# A minibinder against bacterial isopentenyl-diphosphate Delta-isomerase

Target sequence: MDEMLILVDKYDNPIGSAGKMDVHQKGMLHRAFSIFVFDKKGNLLLQKRAATKYHSAGLWTNSCCGHPRVGESLDTAAHRRLGEEMGFDCPLKKVLSFIYHATLPNTLIEYDHVFIGQFDKEPIINSDEVSDYKWVNPLKLRGLINKAPGEYTVWFREIINGLSNQDIKDWQRQL

Starting binder sequence: MIRVEFNISPSGKYYAHIAKVLDPEEGVEIIFPYLMKNKEEYDMLKSMSDDDVWEYAKEEDKIPF

This is the structural model for those sequences.
């Protein structure tokens, strides 16, 4: 059965639901979340999406992302997916939200809620969803992305390129 | 490129949707919903240029970019 996503307006008010495939094929604005996990040294945990993933297969991205299900709070969904994909949980703090709009073969429009967390051990990735992981110094990441942008998801590239070094330090300070 | 749209939500709340256009040819943008305190702030920001709204929102620590 296709996963049902929460459709929202530009104020993040729920306005309905639709199947995940329809949402991405028709470019419908829906609720989503992104998780950025740091270790105590300040390195950011990246995941490499499994080769079998429908969207952006095999690309590097932030620690975890996903969608709340109908009837599921953002907080519950974020903790659930972190466990399902990366094999751990940690306290999560919401730091911002924004609407991401990009034209791809199909338009991608998400009302994204960004969470940060801290974890100082190695993840246990779910190989059905995640093919690799690495810890990266986020202050160097913009340069790495700019040298090889095709290795990273579009949303991750835009988030990292939009953040200043001070923005990243402010996030780390809250953990 | 900054583009600002002023909106009143269905519940009567005052918003500026502040878009930072990252790639106009590919239509890539990030839009920050900025919820204002009251009508006075809304009217003040509505009288400003899009670039000045962006700088105001950054100084208010409401957007990271």
């Amino acid at each position: 059965m296709d996963e049902m996503l929460i459709l929202v307006d530009k104020y993040d008010n729920p306005i309905g639901s639709a199947g995940k495939m329809d949402v991405h094929q028709k470019g419908m604005l829906h609720r989503a979340f992104s998780i950025f996990v740091f270790d105590k040294k300040g390195n950011l945990l990246l995941q490499k999406r499994a080769a079998t993933k429908y969207h952006s297969a095999g690309l590097w991205t932030n620690s975890c992302c996903g969608h709340p299900r109908v009837g599921e709070s953002l907080d519950t969904a974020a903790h659930r997916r972190l466990g399902e994909e990366m094999g751990f949980d940690c306290p999560l703090k919401k730091v911002l939200s924004f609407i991401y709009h990009a034209t791809l073969p199909n338009t991608l429009i998400e009302y994204d809620h960004v969470f940060i967390g801290q974890f100082d051990k190695e993840p246990i990735i779910n190989s059905d969803e995640v093919s690799d992981y690495k810890w990266v110094n986020p202050l160097k990441l913009r340069g790495l992305i700019n040298k090889a942008p095709g290795e990273y998801t579009v949303w991750f590239r835009e988030i990292i390129n939009g953040l200043s070094n001070q923005d990243i330090k402010d996030w780390q300070r809250q953990l | 490129m900054i583009r600002v749209e002023f909106n009143i939500s269905p519940s009567g709340k005052y918003y500026a949707h502040i878009a930072k256009v990252l790639d106009p040819e590919e239509g890539v943008e990030i839009i920050f919903p900025y919820l204002m305190k009251n009508k006075e702030e809304y009217d003040m920001l509505k009288s400003m240029s899009d670039d000045d709204v962006w700088e105001y929102a950054k100084e208010e620590d409401k957007i990271p970019f």

The site on the isomerase centres on a strand running from Leu96 to Ala102, which pairs with the third strand of the 65-residue binder. The binder's first two strands meet a target loop carrying Lys10 and Tyr11, while its tail reaches target Leu96 and a helix at Gly162.

All structures and binding changes here are computational predictions, not experimental observations. Each round mutates the best design so far, and only a predicted gain is carried forward.

## The binder's loop and the sheet facing target Lys10 and Tyr11

Round 1, E26D, leaves predicted affinity about the same. In the binder loop before the third strand, Glu26 only grazes target Thr103. The shorter Asp26 makes backbone hydrogen bonds with target Thr103 and Leu104 and rests against the latter, but these contacts bring no clear benefit.

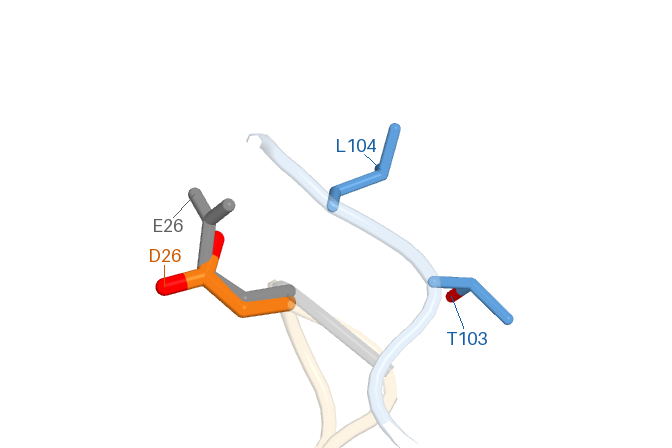
E26D beside target Thr103 and Leu104, with the old side chain gray, the new one orange and target residues blue. These views use one predicted model apiece and draw its polar contacts as dashes; the text follows the consensus of the predictions, so the two can differ.

Round 2, N7E+Y15F, gives a predicted loss. On the binder's first strand, Asn7 hydrogen-bonds to target Lys10 and lies against it and Tyr11. Glu7 forms a salt bridge with that lysine and a hydrogen bond to the tyrosine, but binder Glu5 loses its own bridge, so the two acids may compete. On the second strand, Phe15 still touches target Tyr11. Either mutation could be responsible.

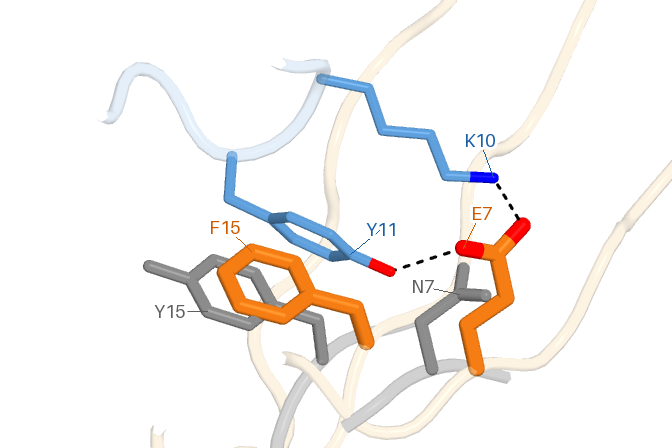
N7E+Y15F with target Lys10 and Tyr11.

With N7I+V28W in round 3, predicted affinity falls sharply. The binder can no longer be placed reliably, so its new contacts are unknown. Isoleucine cannot make Asn7's side-chain hydrogen bond, and tryptophan may be too bulky where third-strand Val28 meets target Ala102.

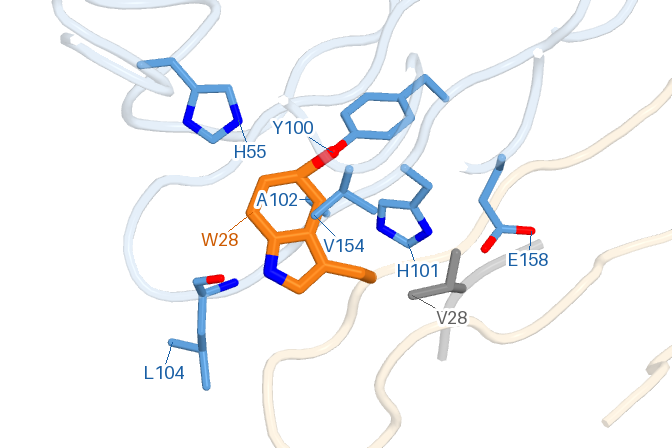
V28W among target residues including Tyr100, Ala102, Val154 and Glu158.

Round 4 tries N7S+H17L, and the modelled interaction gets much weaker. Second-strand His17 hydrogen-bonds to the backbone of target Lys10 and touches both Lys10 and Tyr11, whereas Leu17 only leans on the lysine. Binder Ser7 hydrogen-bonds to target Tyr11 instead of Lys10. Losing both bonds to Lys10 is a plausible cause, though the mutations' effects cannot be separated.

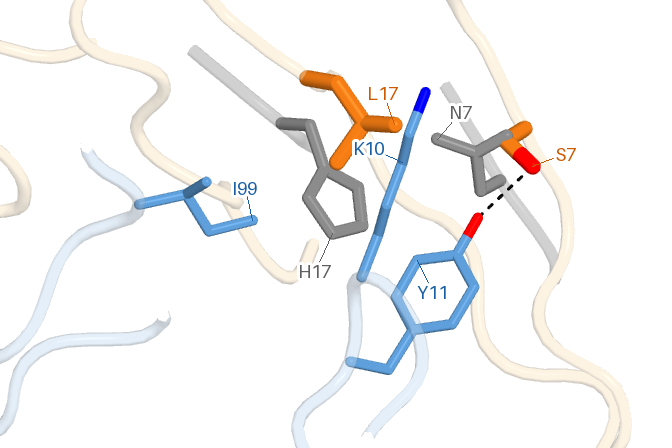
N7S+H17L with target Lys10, Tyr11 and Ile99.

E5D, in round 5, makes little difference to predicted affinity. The shorter acid on the first strand gives up the salt bridge to target Lys10 and finds no lasting partner. That bridge appears dispensable, so its loss alone is unlikely to explain round 2.

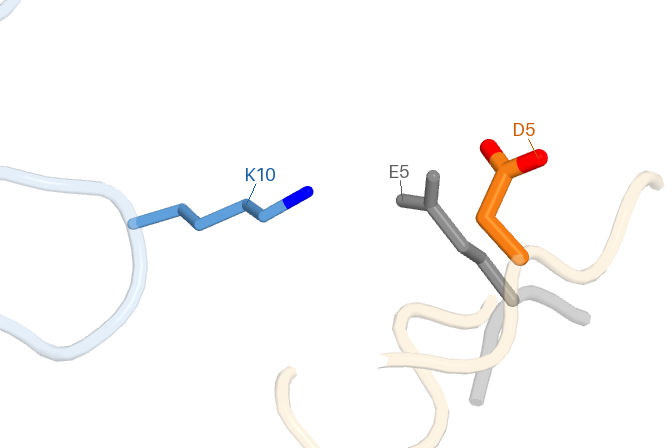
E5D with target Lys10.

## Around the paired strands

Round 6, E26L, yields a predicted gain and is carried forward. Where glutamate hardly reached the target, Leu26 forms backbone hydrogen bonds with target Thr103 and Leu104 and nestles against Leu104 and Val154. Binder Ile30 meanwhile loses contact with target Glu158. Since Asp26 made similar backbone bonds without a gain, leucine's nonpolar side chain is the likelier source of the benefit.

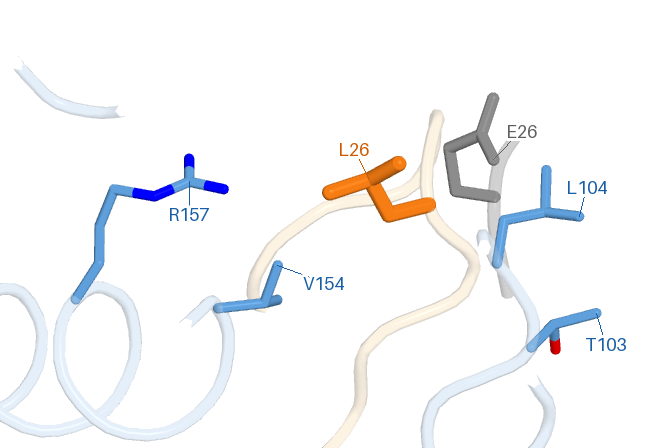
E26L with target Thr103, Leu104, Val154 and Arg157.

With I30V in round 7, predicted affinity rises, and this becomes the best design so far. Both side chains sit on the third strand against target Phe98. Elsewhere, binder Asp23 now touches target Glu158, and binder Phe65 gains a backbone hydrogen bond to target Asp167. The smaller valine may let the binder settle more closely.

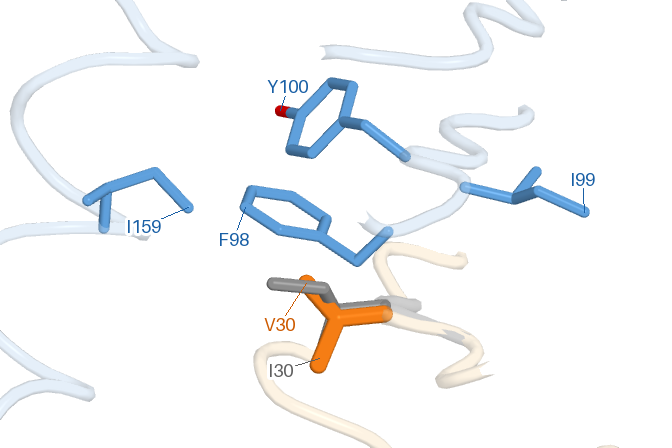
I30V with target Phe98, Ile99, Tyr100 and Ile159.

Round 8 combines N7D+D23N, and predicted affinity holds about steady. Binder Asp7 trades asparagine's hydrogen bond to target Lys10 for a salt bridge and also hydrogen-bonds to Tyr11. On the second strand, Asn23 replaces a negative charge near target Glu158 with a hydrogen bond to it. The changes may both be neutral or may cancel, and neither is kept.

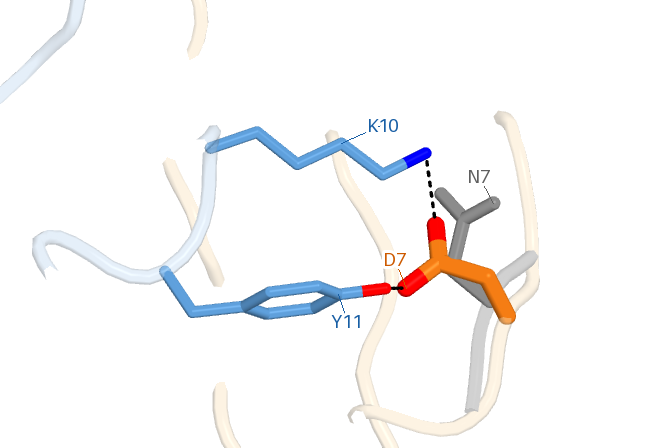
N7D with target Lys10 and Tyr11.

After E29Q in round 9, the modelled interaction is about as strong as before. Binder Gln29 retains the backbone hydrogen bond to target His101 and adds some packing against it. The backbone pairing, which either residue supplies, seems to be what matters here.

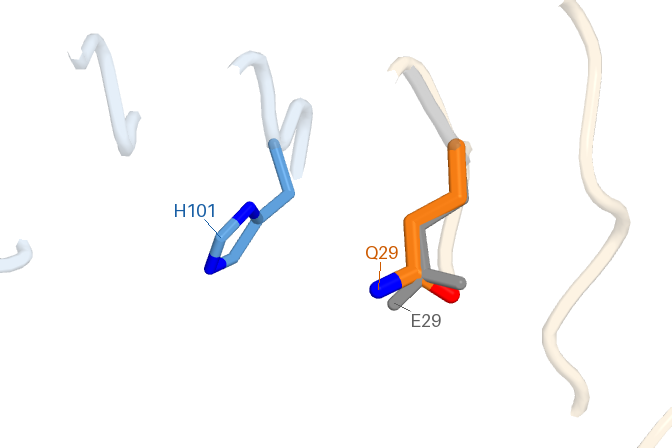
E29Q with target His101.

Round 10, I31R, brings a large predicted loss. Binder Ile31 holds target Ile99 through both backbone pairing and side-chain contact, while the arginine variant has no dependable bound arrangement. A long, charged side chain probably suits this nonpolar neighbour poorly.

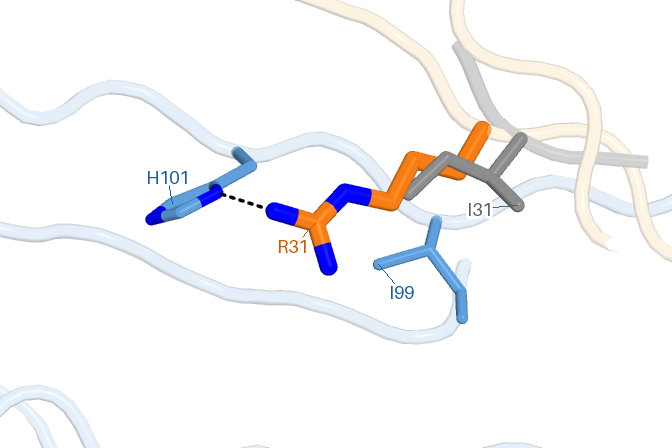
I31R with target Ile99 and His101.

## Across the binder's sheet

In round 11, N7Y makes predicted affinity much lower. Binder Tyr7 still touches target Lys10 but loses the hydrogen bond to it and the contact with Tyr11. Binder Glu5, His17 and Pro64 also lose contacts with target Lys10, Tyr11 and Asp167, respectively. The large ring seems to disturb the fit well beyond its own position.

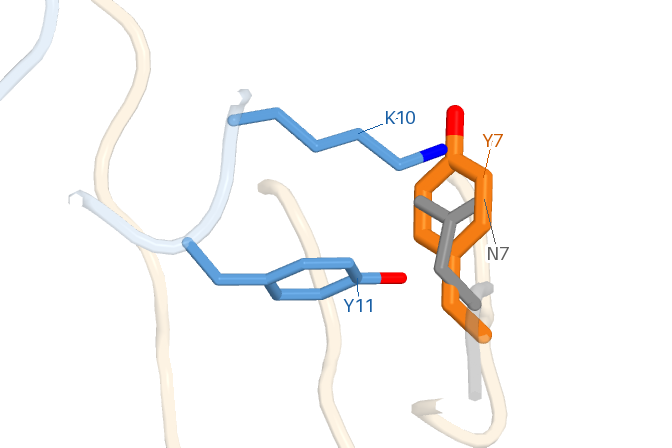
N7Y with target Lys10 and Tyr11.

Round 12 introduces I31P, and predicted affinity falls steeply. No trustworthy placement of the binder emerges. Proline lacks the backbone amide hydrogen and tends to distort strands, so it likely disrupts the pairing that Ile31 makes with target Ile99.

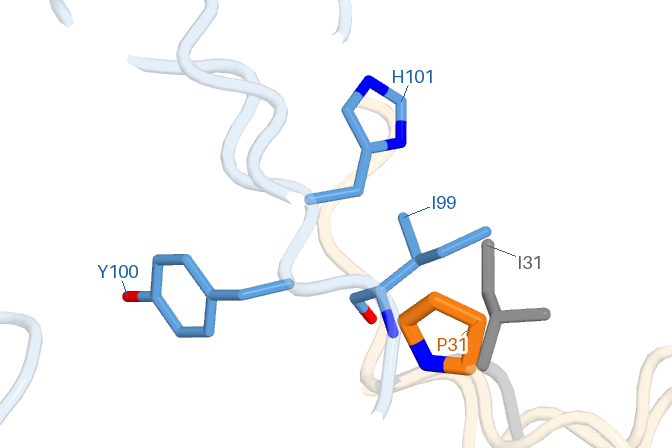
I31P laid onto the earlier design's pose, with target Ile99, Tyr100 and His101.

H17V+V28Y, in round 13, leaves the modelled interaction far weaker, and the bound position is uncertain. Valine cannot reproduce binder His17's hydrogen bond to target Lys10. Tyrosine may crowd the space where binder Val28 now meets target Tyr100, Ala102 and Glu158. As in round 3, the aromatic residue comes with another mutation and cannot be blamed alone.

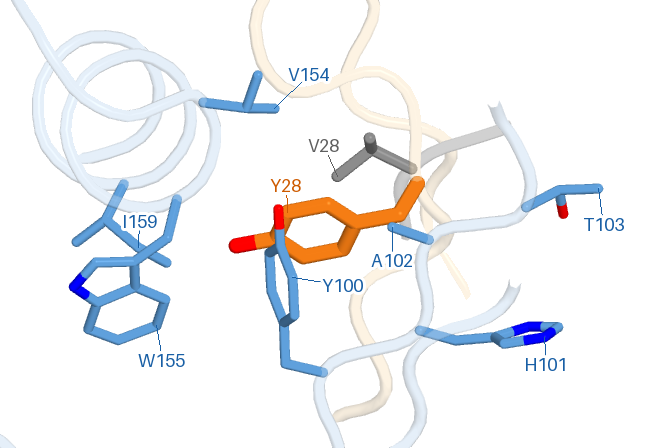
V28Y laid onto the earlier design's pose, with target residues including Tyr100, Ala102, Val154 and Trp155.

## The target's helical flank and Leu96

Round 14 pairs D23N+E60K; predicted affinity is higher, and both are kept. Binder Asn23 again exchanges a like-charge approach to target Glu158 for a hydrogen bond, although binder Gly27 loses a backbone bond to target Thr103. Position 60, in the binder's second helix, has no persistent target contact before or after. Relief of repulsion is plausible, but D23N brought no gain alongside N7D, and Lys60 could act through overall charge or the binder's fold.

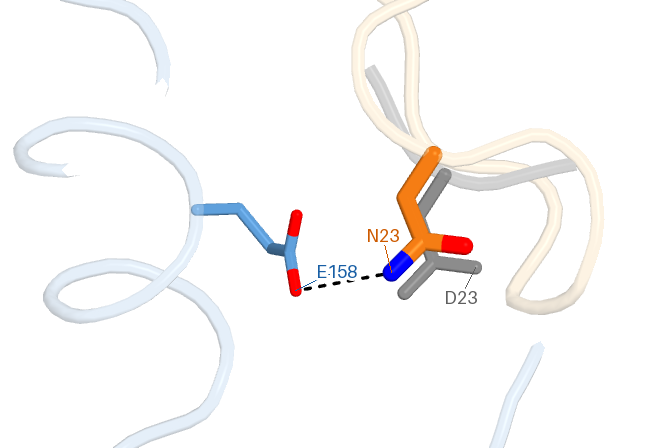
D23N with target Glu158.

For F32Y in round 15, predicted affinity is essentially unchanged. Third-strand Phe32 lies against target Leu96 and Phe98, and Tyr32 keeps only the leucine contact. The added hydroxyl appears tolerated but offers no advantage.

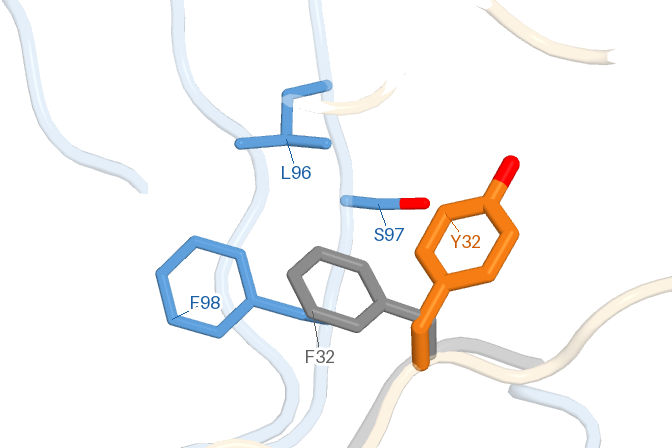
F32Y with target Leu96, Ser97 and Phe98.

Round 16, G27N+F65P, produces a predicted loss. At the binder's tail, Phe65 covers target Ile159, Gly162 and Leu163 and makes a backbone hydrogen bond to Asp167. Pro65 holds none of these, and binder Pro64 leaves target Leu96 and Leu163. On the third strand, Asn27 replaces glycine's faint contacts with a hydrogen bond to target Thr103, but binder Leu26 loses its backbone bond there. Release of the tail is a likely contributor, though neither mutation is tested alone.

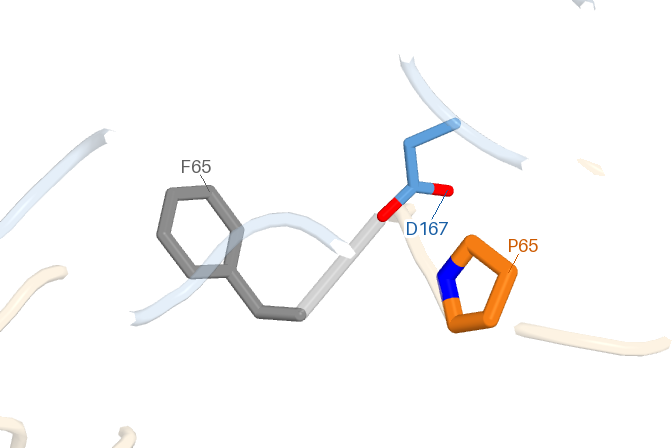
F65P with target Asp167, the old binder laid onto the new pose.

## The whole interface

The best design overall comes from round 14 and carries D23N+E26L+I30V+E60K. Its predicted affinity is much higher than the starting binder's, and its interface is modelled with confidence.

Final binder sequence: MIRVEFNISPSGKYYAHIAKVLNPELGVEVIFPYLMKNKEEYDMLKSMSDDDVWEYAKEKDKIPF

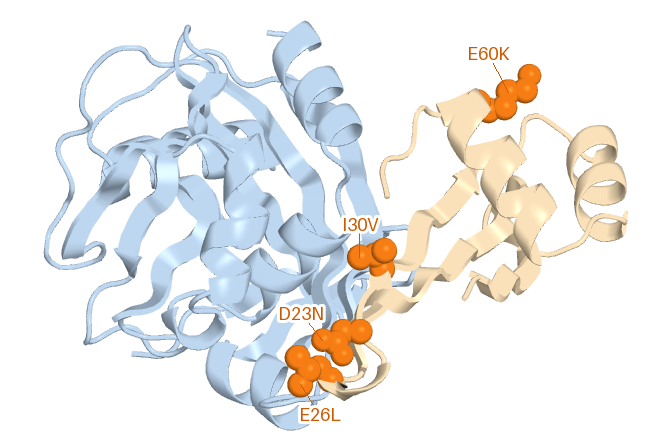
The final complex, with the target pale blue, the binder pale orange and side chains that differ from the start as orange spheres.

The predictions favor a binder strand that pairs through positions 29 and 31 with target His101 and Ile99. Glutamate or glutamine serves at 29, while branched nonpolar residues suit the surrounding positions: valine at 28 and 30, and isoleucine at 31. Either phenylalanine or tyrosine fits at 32. Binder Leu26 adds nonpolar contact with target Leu104, and Pro64 and Phe65 hold the tail against the helical flank.

At target Lys10 and Tyr11, the predictions favor modestly sized hydrogen-bonding residues, binder Asn7 and His17, with no evident reward for extra salt bridges. Near target Glu158 they favor neutral Asn23, at least together with Lys60. They disfavor tyrosine at binder position 7 and arginine or proline at 31. On the less certain evidence of paired mutations, they also argue against aromatic residues at 28, aliphatic residues at 17 and proline at 65.